# Interface changes in an antibody Fv designed against a Cryptosporidium protein

The target was the Activator of Hsp90 ATPase homologue 1/2-like C-terminal domain-containing protein from Cryptosporidium.

Target sequence: MTTISSKAYFRVPPSILYQSMLDERELTRLALGSPCKMDASIGGKFSLYNNYVEGEIEYLEPSRKIVQKWRCNSWKPDVYSKVTIEFLDIIGETDCTEIVLKQTSIPSLDKFGNPGCSDQCLIGWESNFWDRFEKVLGYPRLK

Starting Fv, numbered sequentially along each chain: VH: DVQLQQSGAELVRPGASVKLSCKASGYSFTNHAMHWVKQTPVHGLEWIGAINPDTDYTAYSQKFKGKATKTADKSSSTAYMELRSLTSEDSAVYYCTILDPYWNYFLYWGQGTLVTVSS VL: DIVMTQSPKSMSMSVGERVTLSCKASENINRMLSWYQQKPEQSPKLLIYGATNRHTGVPDRFTGSGSATDFTLTLSSVQAEDLADYYCGQAQVPPATFGAGTKLELK

The two are predicted to dock like this:
């Protein structure tokens, strides 16, 4: 079991990024039309990237925090990580957000015995979420 | 076994329209967006756009806006692409294809439909 | 749009030779690069995804490497059946874009 962290910075308010993580239509745009389902409530289930990612929402703090059970379909059945996503103001800036993601309990091996589940998650958050927030949804990314 | 079966070759005149089809089998049709790719010797492989048959999501490359219209019929598991106002520049092989949404590659491809626009 | 630049445009070789094909992306695409093989009158066939992962059934003489903007496809010992066009492509950032291809021919 491993832990990863991922961060990204945007020139949009926390409420916008928070909503984009929970809006089924925006998630579908982010995935270039791949099916996404999102029940954006505590206990609500989700499926992203045509069920390549699935999970359940454990906690919501509007515009500030999402906690979810989260897995890739390549993991052994019923193996979940815990993802905590925080949407923080940037000190000295208006309408900017620092996204802080922490993911714990990532399995060491997938269901085929291959290593690299933590790298898969890191690459996925950067490529399929943060970069696409800018490149697909138009949210200016800060360095 | 995922299969994408495309309609047969088309010989059409400039200014006409053509509607290409792509019948999907071996998966649930609404579980994947359908992508279309044009291939010519001059420009190589060019992505045209995508349609999700379940959510009305569509996307078009800027180059193909106004040229191509994509639709889908869930009851027949068939995606369509209509090309209008055809010119010789539209002569190409057209593929339907499915993207792996996590690793972002095109895995399943139709056999291609040759469109020839001639006067 | 992300421009994918492949080199060389073509190359002639003998069976058994080692071949390296280059693909450069105009922007950082992390490891989200794919390689395709296309034989005459056929649709493209996936070889490599995620820059380095062989698709099921692809011989281990095919090796992908690179990240960010610079990627290579290496054939350790070319076989007659490997004569084809080879394309790199990305679909991380719309529009999806492909290189112009490298044609591999026998001497």
């Amino acid at each position: 079991m491993t832990t990863i962290s991922s961060k990204a910075y945007f020139r949009v308010p926390p409420s916008i990024l928070y909503q984009s993580m929970l809006d089924e239509r925006e998630l579908t745009r982010l995935a270039l039309g791949s099916p996404c389902k999102m029940d954006a409530s505590i206990g609500g289930k989700f499926s992203l990237y045509n069920n390549y990612v699935e999970g359940e929402i454990e906690y919501l703090e509007p515009s500030r925090k999402i906690v979810q059970k989260w897995r890739c379909n390549s993991w052994k059945p019923d193996v979940y990580s815990k993802v905590t996503i925080e949407f923080l103001d940037i000190i000295g800036e208006t309408d900017c957000t620092e996204i802080v993601l922490k993911q714990t309990s990532i399995p060491s091996l997938d269901k085929f015995g291959n290593p690299g589940c933590s790298d898969q998650c890191l690459i996925g958050w950067e490529s399929n979420f943060w970069d696409r927030f800018e490149k697909v949804l138009g949210y200016p990314r800060l360095k | 076994d995922v299969q994408l079966q495309q309609s047969g070759a088309e010989l059409v005149r400039p200014g006409a329209s053509v509607k290409l089809s792509c019948k999907a089998s071996g998966y649930s049709f609404t579980n994947h967006a359908m992508h279309w790719v044009k291939q010519t010797p001059v420009h190589g492989l060019e992505w045209i756009g995508a349609i999700n048959p379940d959510t009305d999501y569509t996307a078009y490359s800027q180059k193909f806006k106004g040229k191509a219209t994509k639709t889908a019929d869930k009851s027949s598991s068939t995606a369509y692409m209509e090309l209008r106002s055809l010119t010789s520049e539209d002569s190409a092989v057209y593929y339907c294809t499915i993207l792996d949404p996590y690793w972002n590659y095109f895995l399943y491809w139709g056999q291609g439909t040759l469109v020839t626009v001639s006067s | 749009d992300i421009v994918m630049t492949q080199s060389p445009k073509s190359m002639s070789m003998s069976v058994g030779e080692r071949v390296t094909l280059s693909c450069k992306a105009s922007e950082n695409i992390n490891r989200m690069l794919s390689w395709y093989q296309q034989k005459p009158e056929q649709s493209p066939k996936l070889l490599i995804y995620g820059a380095t992962n062989r698709h099921t059934g692809v011989p281990d003489r095919f090796t992908g490497s690179g990240s960010a903007t610079d990627f290579t496809l290496t054939l350790s010992s070319v076989q007659a059946e490997d004569l084809a066009d080879y394309y790199c492509g990305q679909a991380q950032v719309p529009p999806a874009t492909f290189g112009a291809g490298t044609k591999l021919e026998l001497k």

All structures and shifts in binding described here were predicted by computer, not measured.

## 1. VH His32 to Tyr and VL Pro94 to Arg

Changing VH His32 to Tyr and VL Pro94 to Arg lowered computed binding. The histidine had hydrogen-bonded to target Asn50, and the proline had rested against target Leu32 and Val136. The variant could not be placed reliably on the target. Arginine may have suited that nonpolar patch poorly, but either change could have been responsible.

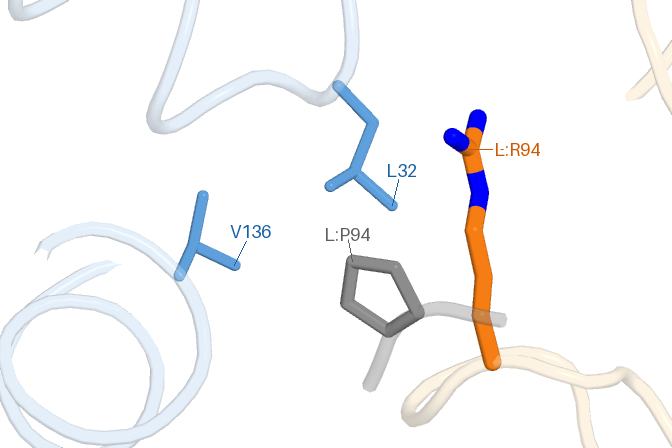
VL Pro94 to Arg beside target Leu32 and Val136, with the old side chain gray, the new one orange and target residues blue. Throughout, dashed lines are the polar contacts of just the one model drawn; the text counts only contacts that most of the models share.

## 2. VH Tyr57 to Thr and VH Tyr102 to Arg

Computed binding fell sharply with VH Tyr57 to Thr and VH Tyr102 to Arg. Tyr57, in CDR-H2, had covered target Thr28, Arg29, Leu32 and Gly33. Tyr102, in CDR-H3, had touched target Tyr52, Val53 and Gly124 and hydrogen-bonded to the Gln120 backbone. No dependable complex emerged, possibly because two broad aromatic surfaces were removed at once.

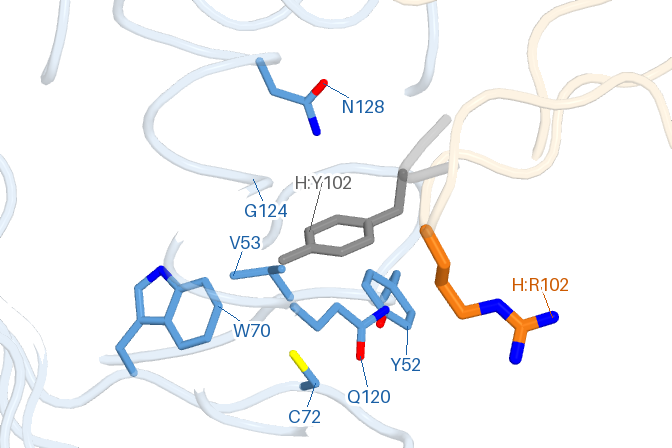
VH Tyr102 to Arg among target Tyr52, Val53, Gln120, Gly124 and Asn128.

## 3. VL Pro94 to Trp

VL Pro94 to Trp alone sent computed binding far down. The binding orientation became uncertain, leaving the new contacts unknown. Nonpolar character was apparently not enough beside target Leu32 and Val136: this CDR-L3 site probably needed proline's compact size or its restraint on the loop.

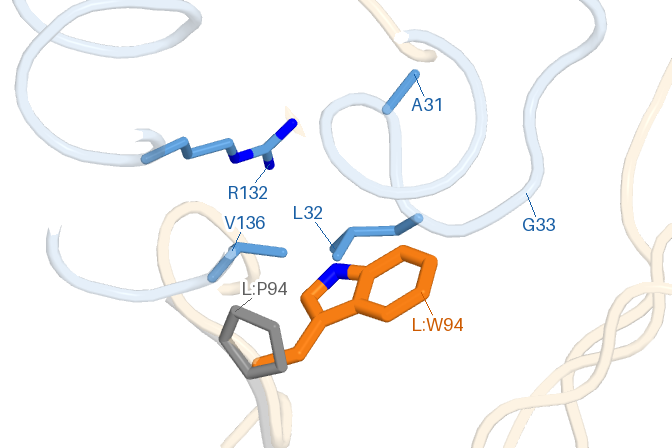
VL Pro94 to Trp, overlaid on the earlier design's pose, near target Leu32, Arg132 and Val136.

## 4. VH Asn52 to Arg and VL Asn30 to Gly

Combining VH Asn52 to Arg with VL Asn30 to Gly produced a large drop in computed binding. VH Asn52 had hydrogen-bonded to the backbone of target Gly33, and VL Asn30 to target Ser127 and Asp131. The variant had no trustworthy placement. Arginine may have been too long for the first site, while glycine offered no side chain to the second.

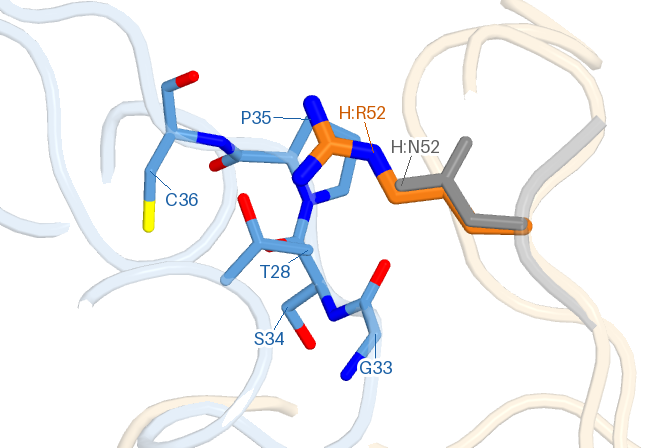
VH Asn52 to Arg, overlaid on the earlier design's pose, near target Gly33, Ser34 and Pro35.

## 5. VH Pro101 to Leu and VH Tyr102 to Arg

With VH Pro101 to Leu and VH Tyr102 to Arg, computed binding went down. Pro101 had sat against target Ser34 and Tyr49, and neither new residue could be located with confidence. A second decline involving VH Arg102 suggested that charge was unwelcome near target Tyr52 and Val53, although neither variant isolated it.

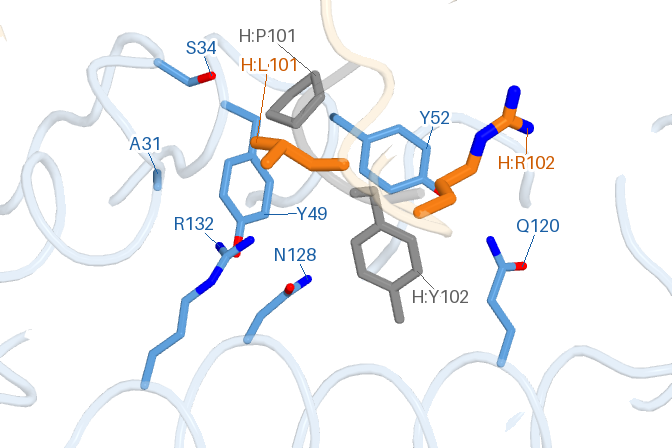
VH Pro101 to Leu and VH Tyr102 to Arg with target Ser34, Tyr49, Tyr52 and Gln120.

## 6. VH Ala33 to Asp

Computed binding dropped steeply on changing VH Ala33 to Asp. This CDR-H1 alanine had lain against target Gly33, and the variant gave no reliable binding geometry. So close to the target backbone, a carboxylate probably lacked both room and a compensating charge.

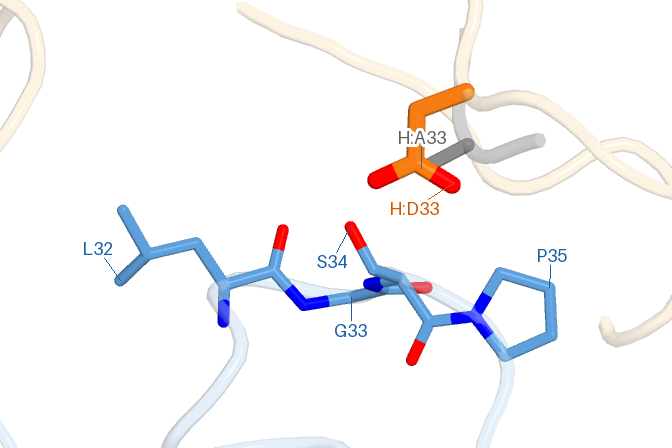
VH Ala33 to Asp beside target Leu32, Gly33, Ser34 and Pro35.

## 7. VH Asn52 to Asp and VH Pro101 to Ala

The pairing of VH Asn52 to Asp and VH Pro101 to Ala reduced computed binding. Asp52 still touched target Gly33 but lost the hydrogen bond, plausibly because aspartate lacks asparagine's amide donor. Ala101 reached target Tyr49 but not Ser34. Elsewhere, VH Tyr57 left target Leu32, and VL Asn30 lost its bond to target Asp131.

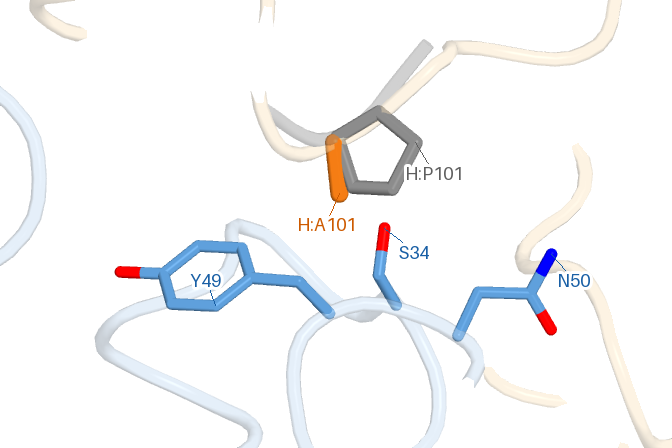
VH Pro101 to Ala with target Ser34, Tyr49 and Asn50.

## 8. VH Asn104 to Glu

Changing VH Asn104 to Glu cut computed binding severely. The CDR-H3 asparagine had hydrogen-bonded to Asn128 and Arg132 on a target helix. Glutamate could in principle pair with arginine, but no convincing complex was predicted, which suggested that the shorter, neutral amide fitted better.

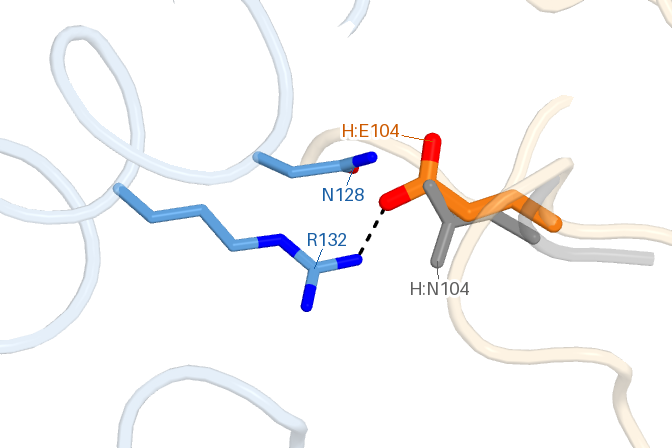
VH Asn104 to Glu beside target Asn128 and Arg132.

## 9. VH Thr55 to Trp

Changing VH Thr55 to Trp raised computed binding. The CDR-H2 threonine had only grazed target Thr28, whereas tryptophan spread across Glu24, Thr28 and Pro35. Covering this surface apparently outweighed two losses: the contact of VH Tyr57 with target Thr28, and the backbone hydrogen bond between VL Ala91 and target Arg132. This variant replaced the starting Fv as the working design.

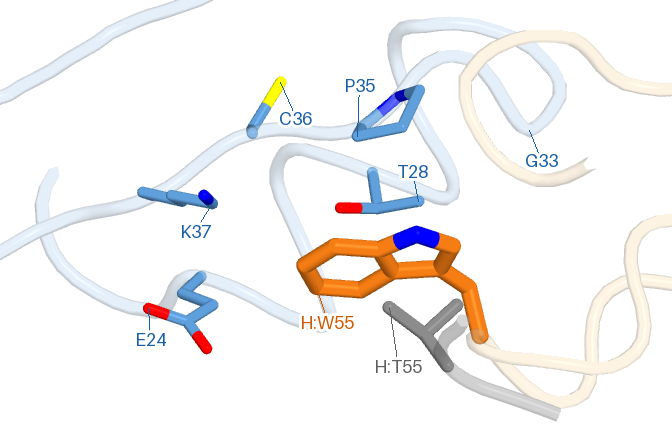
VH Thr55 to Trp with target Glu24, Thr28 and Pro35.

## 10. VH Tyr57 to Met

Computed binding declined with VH Tyr57 to Met. Methionine touched target Thr28 and Arg29 instead of Leu32 and Gly33. VH His32 gained contact with target Asn50 and VL Ala91 recovered its bond to target Arg132, but these did not compensate. The flat ring seemed the better cover for this target loop, and Tyr57 stayed.

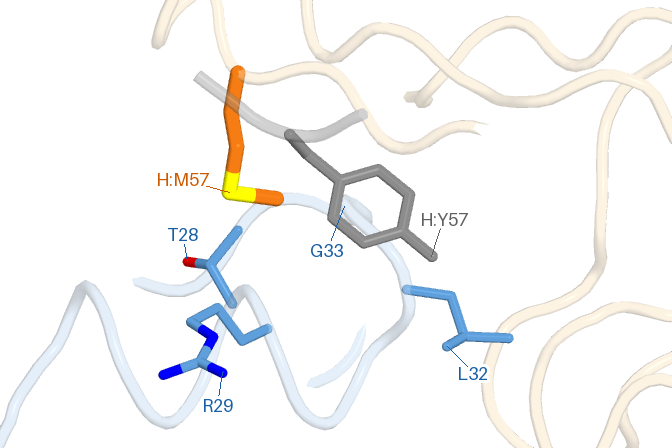
VH Tyr57 to Met near target Thr28, Arg29, Leu32 and Gly33.

## 11. VH Tyr102 to Met and VL Asn30 to Tyr

Together, VH Tyr102 to Met and VL Asn30 to Tyr moved computed binding up. Methionine kept the packing against target Tyr49, Tyr52 and Val53 but gave up the Gly124 contact and the hydrogen bonds to Gln120 and Asn128. In CDR-L1, Tyr30 traded hydrogen bonds with target Ser127 and Asp131 for one with Glu126 and lay against all three. The VL Ala91 bond to target Arg132 also returned. The individual contributions could not be separated, and both changes entered the working design.

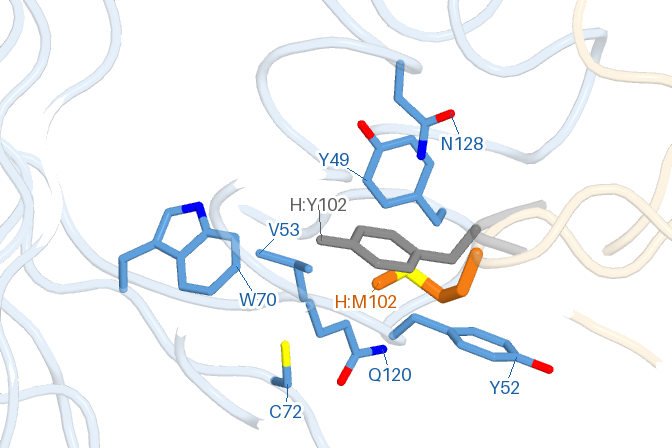
VH Tyr102 to Met among target Tyr49, Tyr52, Val53, Gln120 and Asn128.

## 12. VH Asn31 to His and VL Ala91 to Trp

VH Asn31 to His with VL Ala91 to Trp drove computed binding down markedly. Histidine preserved the contacts with target Asn50. Trp91 reached target Leu32 but lost the backbone bond to Arg132. Meanwhile, VH Tyr57 lost target Leu32, and VH Trp55 lost contacts it had by then made with target Cys36 and Lys37. Crowding by the new tryptophan was the likelier cause, though it was not tested alone.

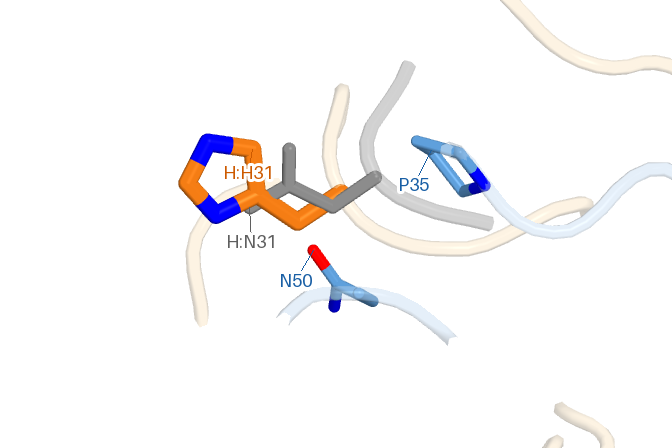
VH Asn31 to His beside target Pro35 and Asn50.

## 13. VH Asn31 to Asp and VH Met102 to Pro

After VH Asn31 to Asp and VH Met102 to Pro, computed binding rose. Asp31 stayed against target Asn50 without the earlier backbone hydrogen bond. Pro102 kept target Tyr52, lost Tyr49 and Val53, and restored a backbone bond to Asn128. VH Trp55 gained a hydrogen bond to target Thr28 while leaving Glu24, Cys36 and Lys37. These exchanges did not clearly explain the gain, although proline may have stiffened CDR-H3. Both changes were carried forward.

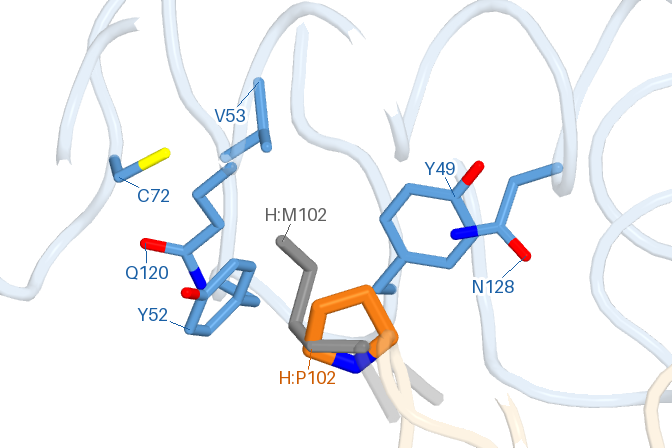
VH Met102 to Pro with target Tyr49, Tyr52, Val53 and Asn128.

## 14. VH Asp54 to Glu and VL Pro94 to Arg

The variant carrying VH Asp54 to Glu and VL Pro94 to Arg showed much lower computed binding. Asp54, initially paired with target Lys37, no longer had a steady partner, whereas Pro94 still met target Leu32 and Val136. The new interface could not be modelled reliably. The earlier replacements of Pro94 pointed to its loss as the cause, without excluding Glu54.

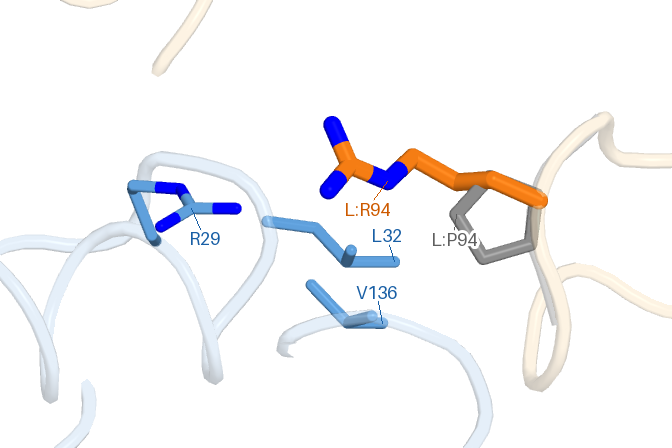
VL Pro94 to Arg, overlaid on the earlier design's pose, near target Arg29, Leu32 and Val136.

## 15. VL Met32 to Lys

VL Met32 to Lys increased computed binding. The CDR-L1 methionine had leaned on target Ser127, whereas lysine hydrogen-bonded to Asn128, despite lying near the like charge of Arg132. VH Pro102 and VH Asn104 lost their own bonds to target Asn128, and VH Trp55 exchanged its bond to target Thr28 for contact with Lys37. The new hydrogen bond may have helped, but the contacts did not fully account for the result. The change was kept.

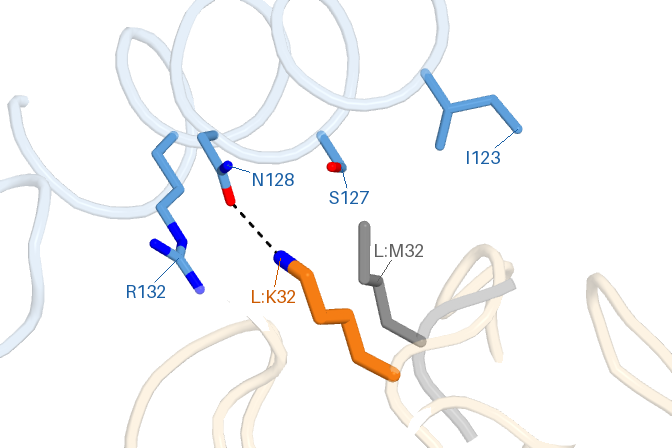
VL Met32 to Lys near target Ile123, Ser127, Asn128 and Arg132.

## Final design and target preferences

The best design carried VH Asn31 to Asp, VH Thr55 to Trp, VH Tyr102 to Pro, VL Asn30 to Tyr and VL Met32 to Lys. Its computed binding was far above that of the starting Fv, and its interface was predicted with confidence.

Final sequence: VH: DVQLQQSGAELVRPGASVKLSCKASGYSFTDHAMHWVKQTPVHGLEWIGAINPDWDYTAYSQKFKGKATKTADKSSSTAYMELRSLTSEDSAVYYCTILDPPWNYFLYWGQGTLVTVSS VL: DIVMTQSPKSMSMSVGERVTLSCKASENIYRKLSWYQQKPEQSPKLLIYGATNRHTGVPDRFTGSGSATDFTLTLSSVQAEDLADYYCGQAQVPPATFGAGTKLELK

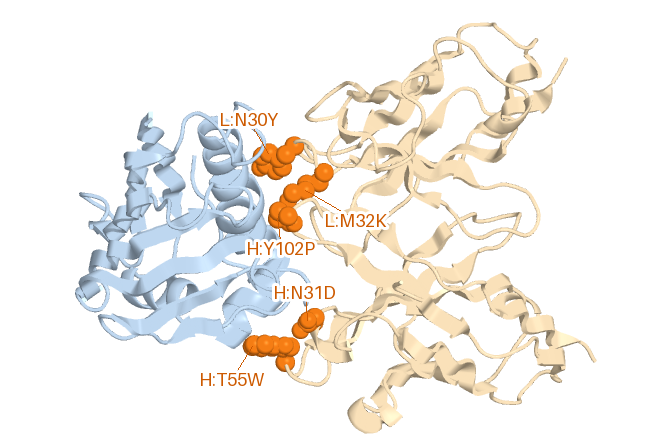
The final complex, with the target pale blue, the binder pale orange and side chains that differ from the start as orange spheres.

Along target Glu24 to Lys37, the predictions favored aromatic cover from VH Trp55 and Tyr57, with a small VH Ala33 against target Gly33. Paired changes also suggested keeping the amide of VH Asn52. Near target Tyr49 and Tyr52, the favored designs had proline at VH 101 and an uncharged residue, ultimately proline, at VH 102.

Along target Glu126 to Val136, the predictions favored hydrogen bonds from VH Asn104 and VL Lys32, a compact VL Pro94 and, on paired evidence, the ring of VL Tyr30. VL Glu27 formed a salt bridge with target Lys135, and VL Gln92 bonded to target Ser127, Asp131 and Arg132, but neither was varied.

Single changes showed that the predictions disfavored acidic residues at VH 33 and VH 104, methionine at VH 57 and tryptophan at VL 94. Arginine at VH 52, VH 102 or VL 94 and tryptophan at VL 91 also appeared worth avoiding, though each was tried only alongside another change.